# Designing a nanobody against muconolactone delta-isomerase

The target is muconolactone delta-isomerase from the Terrabacteria group: MKDFVVTITTTIPDGTDPAEVDRRRAAEHERAKELAASGHLYRIWRPAGEKRSIGIWRGEDERDLRENVLGTLPLWPWMHAEIVELEAHPNDPVLNQW

The starting nanobody, numbered sequentially along its chain, is: QVQLQESGGGLVQAGGSLRLSCTASGRTSSVYIMGWFRQAPGKEREFVATVWLTVDLTDYADSVKGRFTISRDNAKNTVYLQMNSLKPEDTAVYYCAAFKGANIKSASDVDYWGQGTQVTVSS

Computed backbone of the complex, before any changes:
Amino acid sequence: MKDFVVTITTTIPDGTDPAEVDRRRAAEHERAKELAASGHLYRIWRPAGEKRSIGIWRGEDERDLRENVLGTLPLWPWMHAEIVELEAHPNDPVLNQW
Amino acid sequence: QVQLQESGGGLVQAGGSLRLSCTASGRTSSVYIMGWFRQAPGKEREFVATVWLTVDLTDYADSVKGRFTISRDNAKNTVYLQMNSLKPEDTAVYYCAAFKGANIKSASDVDYWGQGTQVTVSS
């Protein structure tokens, strides 16, 4: 699998029942656990003080990541994702055994 | 690549109940959501209910909330639609639907369809 930086902004439609939002967030949490267990979600953060997320995700390519990984998140219909494929950097501490 | 087989349709009196079943076969590992649409004569297919197969999330059309319950049995690759308090306006062909992703806005988002099963509710 390849590594990707994924930035996700979630926009909840106006007038959505708060209880429905809560149900979908709980389902999102459970789906994220499954995706972490399968190796597709490695880590995820929020920029400090912001509501969007930045994470390291894994898939075969960007299409696979959108369709078969991110596209299976309960909140996906409300999400916009920016995806950047990563490649090895010569100064990676892992590659340099630092 | 995914085949869907419905069963359980039939004729029932108003106020009665029916349970529809849909079994998926083939390459089902990419299916995350299953559900039901229905089509009355002269109308377009309309959303009825969906259930996520791996997480606890269901959705219903407003017209069926409180009367219909969707459920799943993952060991059998089967989803069920329990239809209670049936009304004549529930008369339609009910289609099983399967989705590869979470974008479920209309019938055009369905990746796989079943052949349909007739439900007729008499007065």

All structures and outcomes here are computed predictions, with no laboratory measurement behind them.

## CDR2 and the target's charged helical surface

The first candidate is p.Thr54His, in CDR2, where the binder's threonine hydrogen-bonds to target Glu34. This form is predicted to grip the target far less tightly. No reliable complex emerges, perhaps because a bulky ring cannot stand in for a small hydroxyl group.

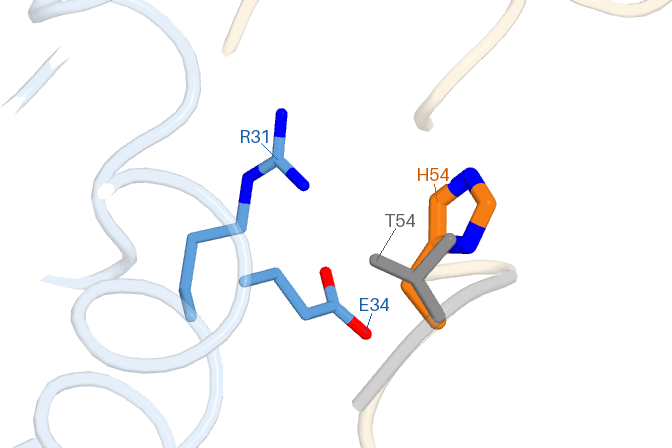
Substitution p.Thr54His beside target Arg31 and Glu34, with the old side chain gray, the new one orange and target residues blue. These views use one predicted model apiece and draw its polar contacts as dashes; some don't hold up in repeat predictions, and the text doesn't count them.

Binder Asp59, also in CDR2, forms salt bridges with target Arg23 and Arg24 while lying near the like-charged Glu20. Assuming the binder acquires p.Asp59Thr, the complex is expected to be much less stable. Its arrangement becomes uncertain, plausibly because neutral threonine cannot form those bridges.

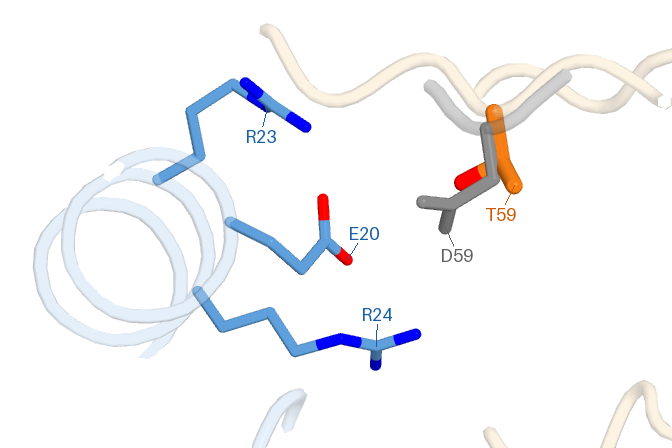
Substitution p.Asp59Thr with target Glu20, Arg23 and Arg24.

The candidate p.Thr54Ser/p.Ala102Pro alters the Glu34 partner and a CDR3 alanine that rests against target Pro77 and shares a backbone hydrogen bond with Gly71. Carrying both, the binder is predicted to be far weaker than the best design so far, and cannot be placed reliably. Proline lacks a backbone NH and could disturb the Gly71 bond, but this pair does not isolate either substitution.

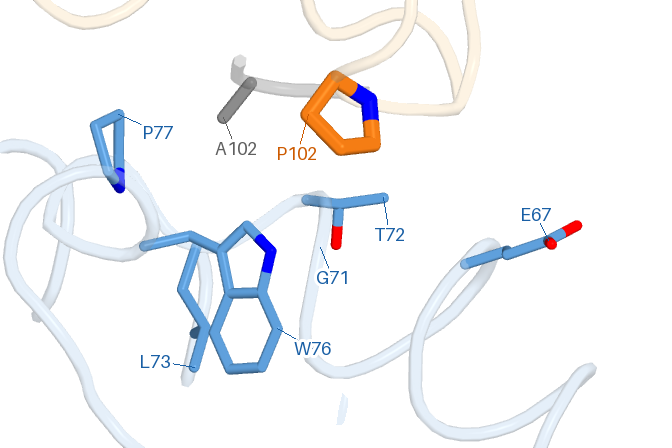
Substitution p.Ala102Pro near target Gly71, Thr72 and Pro77.

With p.Asp59Lys, the charge facing target Glu20 and the two arginines is reversed. The computed verdict is strongly detrimental. No dependable binding geometry appears; repulsion from the arginines probably outweighs any attraction to Glu20.

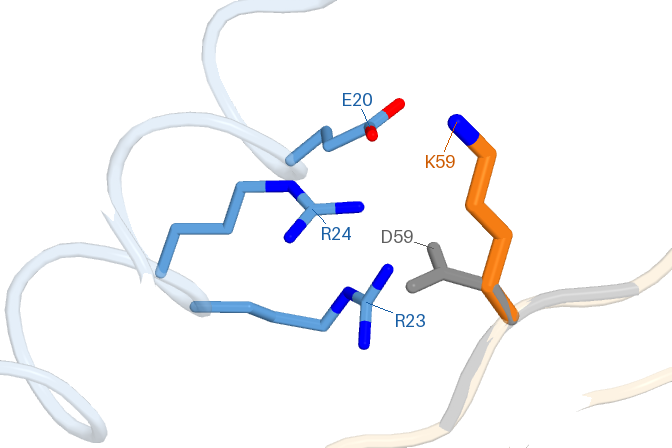
Substitution p.Asp59Lys, overlaid on the earlier design's pose, with target Glu20, Arg23 and Arg24.

The pair p.Leu57Glu/p.Ala102Trp replaces a CDR2 leucine lying against target Arg24 and Ala27, along with the alanine beside Gly71 and Pro77. Compared with the best design so far, it produces much looser predicted binding. The model settles on no clear complex, and either the lost hydrophobic contact or the added bulk could be responsible.

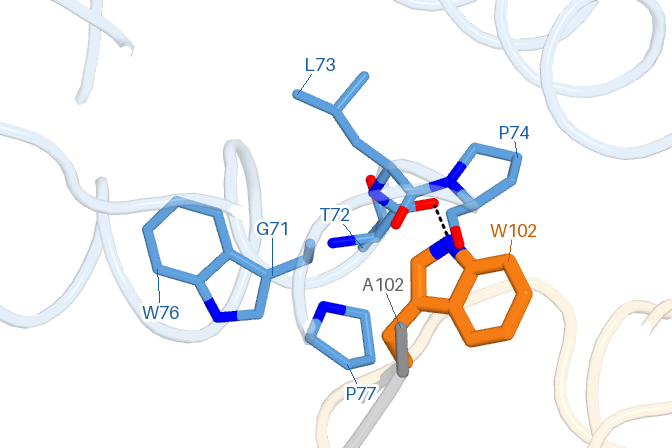
Substitution p.Ala102Trp near target Gly71, Pro74, Trp76 and Pro77.

The candidate p.Asp59Glu keeps the charge that pairs with target Arg23 and Arg24 but lengthens the side chain. Predicted binding deteriorates sharply, leaving the docking uncertain. Charge alone therefore seems insufficient: aspartate's shorter reach may position the carboxylate between the arginines and away from Glu20.

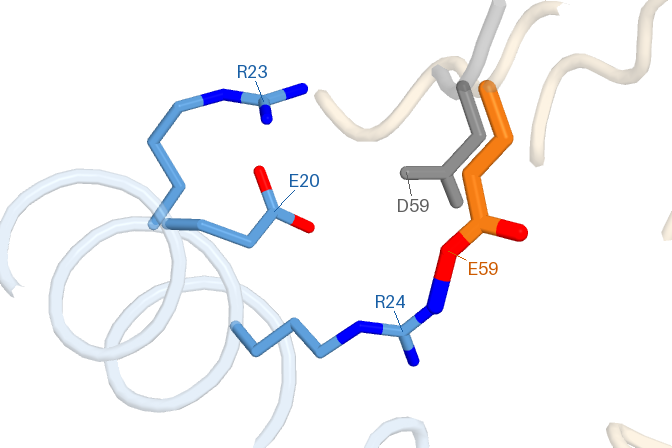
Substitution p.Asp59Glu with target Glu20, Arg23 and Arg24.

In p.Asp59Ala/p.Gly101Arg, the salt-bridging aspartate changes together with a CDR3 glycine that only grazes target Gly71. This form is predicted to hold the target far less tightly, with no trustworthy placement. Losing the bridges would fit the other results at position 59, although the new arginine's share is unknown.

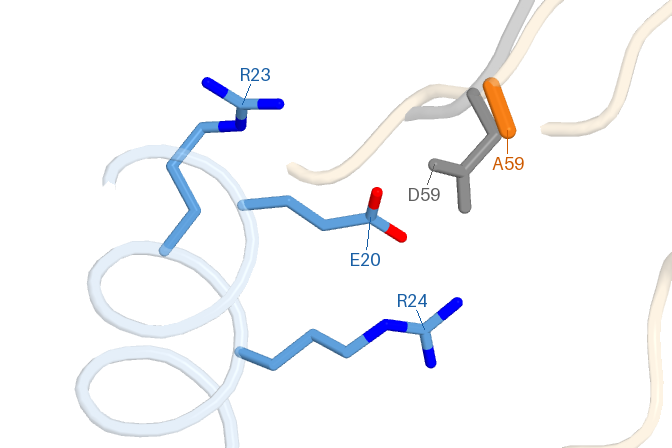
Substitution p.Asp59Ala with target Glu20, Arg23 and Arg24.

## CDR1 and CDR3 around target Gly71 and Thr72

The substitution p.Ala102Ile changes only the binder alanine that meets target Gly71 and Pro77. With it, the complex is expected to be much less stable. No convincing structure results, suggesting that a branched side chain crowds a site where the two backbones must approach closely. The starting nanobody remains the best design so far.

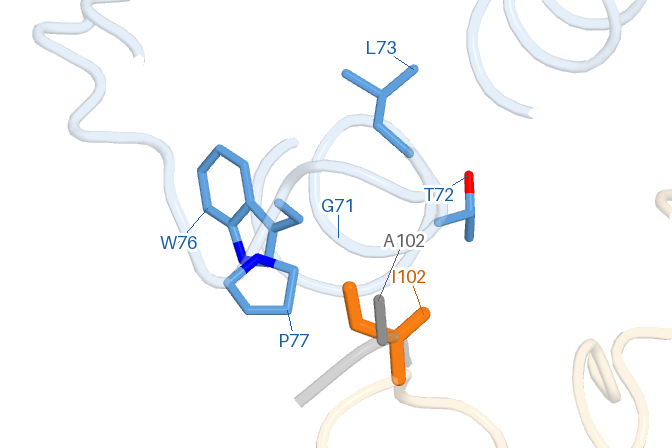
Substitution p.Ala102Ile near target Gly71, Thr72, Trp76 and Pro77.

In CDR1, binder Tyr32 lies against target Arg31 and Thr72. Carrying p.Tyr32Leu, the binder is predicted to be stronger than the best design so far, and the substitution is kept. Leucine retains only the Thr72 contact, while binder Ala102 now reaches Thr72 too. A smaller nonpolar side chain may let the loops settle more closely around that threonine.

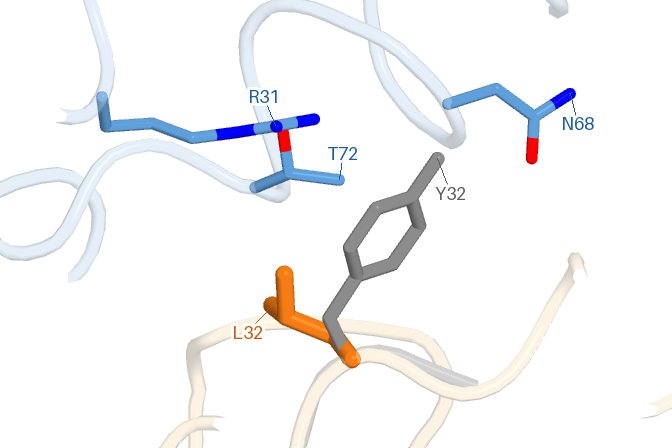
Substitution p.Tyr32Leu with target Arg31, Asn68 and Thr72.

On this Leu32 design, p.Thr54Ser/p.Gly101Met changes the Glu34 partner and the glycine skimming target Gly71. The computed verdict is beneficial, and both are carried forward. Serine preserves the hydrogen bond, and methionine lies along target Glu67 and Gly71. Binder Ala102 trades its Thr72 contact for Pro77, which binder Ile104 also reaches. The added CDR3 surface is a plausible cause, though neither substitution is isolated. Serine's tolerance here also points toward proline as the trouble in the earlier pair.

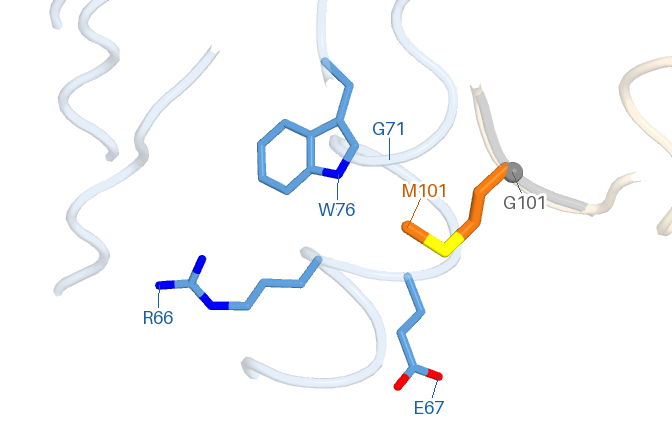
Substitution p.Gly101Met with target Arg66, Glu67, Gly71 and Trp76.

## The CDR2 loop and its neighbors

Binder Val55 sits against target Glu30 and Arg31. Compared with the best design so far, p.Val55Ala produces much looser predicted binding. Alanine makes no lasting contact, and three nearby interactions disappear: binder Ser54 with Glu34, Leu57 with Ala27, and the Thr58 backbone with Arg23. Binder Met101 gains target Trp76, evidently too little compensation. Valine's bulk seems to seat the whole loop.

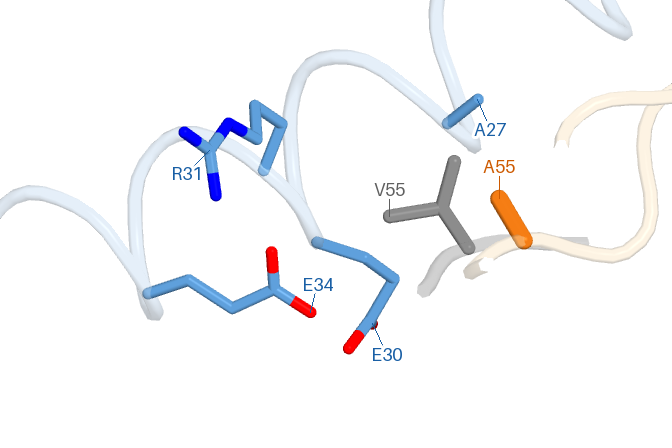
Substitution p.Val55Ala with target Ala27, Glu30, Arg31 and Glu34.

The candidate p.Leu32His/p.Ser54Asn replaces the binder residues contacting target Thr72 and Glu34, respectively. Modelled binding deteriorates greatly. Histidine still meets Thr72 and binder Val55 gains Ala27, but asparagine only brushes Arg31 and Glu34. The missing hydrogen bond is a likely contributor, though histidine may share the blame.

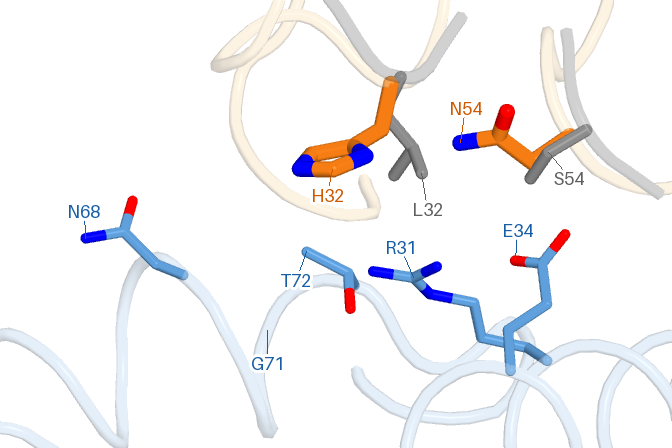
Substitutions p.Leu32His/p.Ser54Asn near target Arg31, Glu34 and Thr72.

The pair p.Asp56Leu/p.Ala102Tyr alters two binder residues that hydrogen-bond through their backbones, Asp56 to target Glu30 and Ala102 to Gly71, beside Pro77. This form is predicted to grip far less tightly, and its position is unresolved. Crowding by tyrosine would match the other enlargements at 102, but leucine's effect cannot be separated.

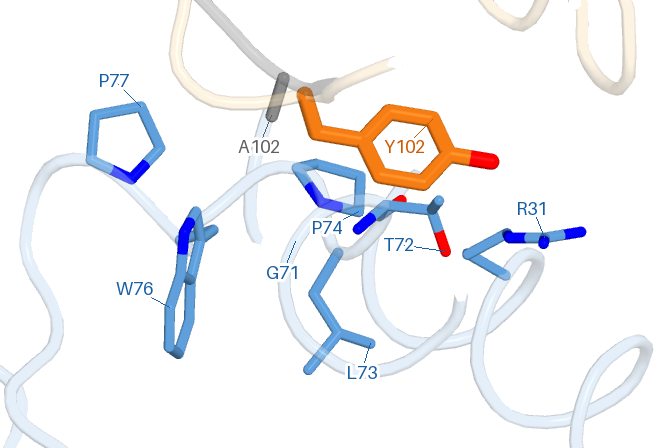
Substitution p.Ala102Tyr, overlaid on the earlier design's pose, near target Arg31, Gly71, Thr72 and Pro77.

## Along CDR3

Binder Met101 runs along target Glu67 and Gly71. Assuming the binder acquires p.Met101Tyr, the complex is expected to be much less stable. No reliable arrangement is found; a rigid ring may fit this surface less well than a flexible chain.

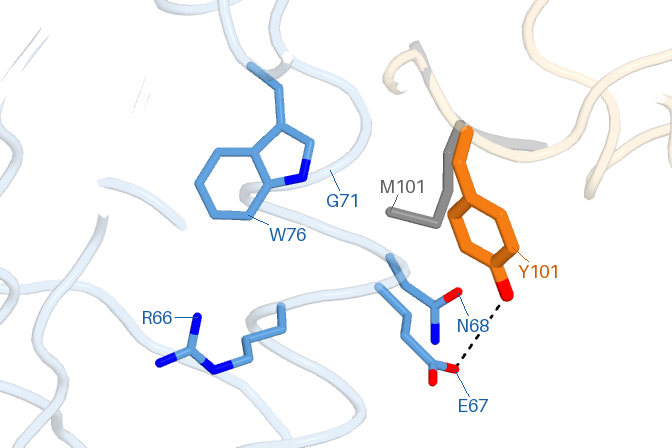
Substitution p.Met101Tyr near target Glu67, Gly71 and Trp76.

Binder Asp109 has no persistent contact with the target. Carrying p.Asp109Lys, the binder is predicted to be stronger than the best design so far, and the substitution is retained. Lysine makes no lasting contact either, but binder Ile104 now touches target Arg24. A shift in CDR3 is possible, though the contacts do not establish the cause.

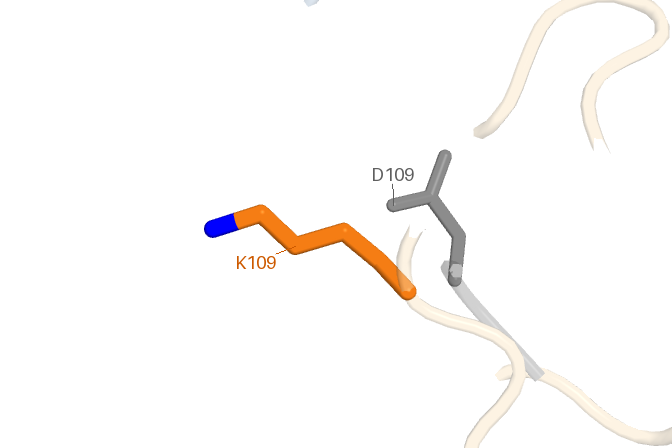
Substitution p.Asp109Lys, with no target residue close enough to be drawn.

With Lys109 in place, p.Met101Tyr again replaces the methionine beside target Glu67 and Gly71. The computed verdict is strongly detrimental. Tyrosine keeps Glu67 but loses Gly71, while binder Ala102 leaves Pro77 and Ile104 leaves Trp78. The ring appears to displace neighboring parts of the loop.

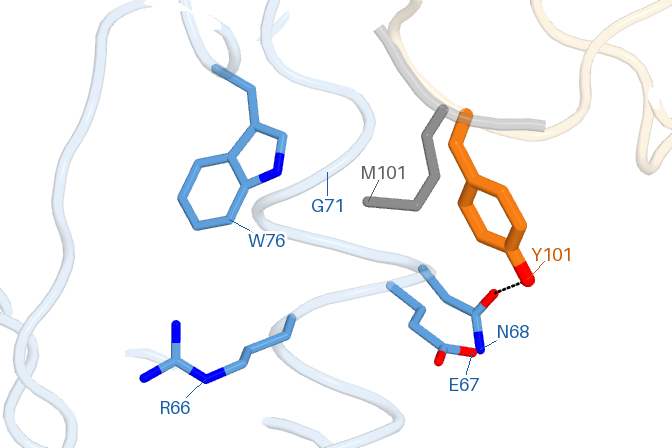
Substitution p.Met101Tyr in the Lys109 design, near target Glu67, Gly71 and Trp76.

## What the target asks of a binder

The best design overall carries p.Tyr32Leu/p.Thr54Ser/p.Gly101Met/p.Asp109Lys. It has a confidently modelled interface and is predicted to bind far better than the starting nanobody.

Its sequence is: QVQLQESGGGLVQAGGSLRLSCTASGRTSSVLIMGWFRQAPGKEREFVATVWLSVDLTDYADSVKGRFTISRDNAKNTVYLQMNSLKPEDTAVYYCAAFKMANIKSASKVDYWGQGTQVTVSS

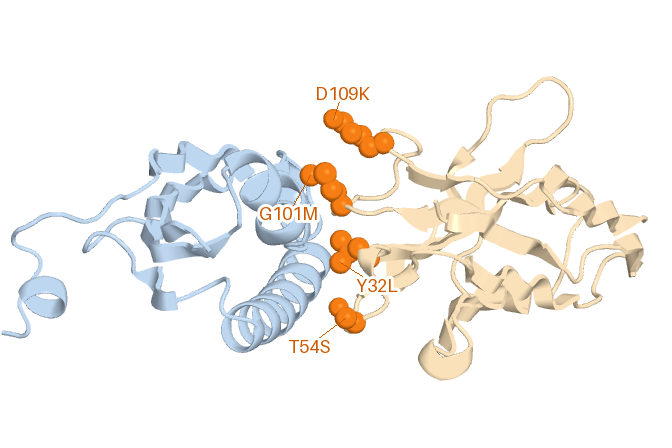
The final complex, with the target pale blue, the binder pale orange and side chains that differ from the start as orange spheres.

In CDR2, the predictions favor aspartate at 59 facing target Arg23 and Arg24, a small hydroxyl side chain at 54 for Glu34, and valine at 55 against Glu30 and Arg31. Binder Trp52, Leu57 and the Thr58 backbone complete this side, although none is tested alone.

Elsewhere, they favor leucine at 32 against target Thr72, flexible methionine at 101 along Glu67 and Gly71, and small alanine at 102, whose backbone bonds to Gly71. The untested binder Ile104 covers target Arg24, Pro77 and Trp78, and lysine at 109 seems to help indirectly.

The predictions argue against replacing Asp59, even with glutamate, shrinking Val55, enlarging positions 54 or 102, or placing tyrosine at 101.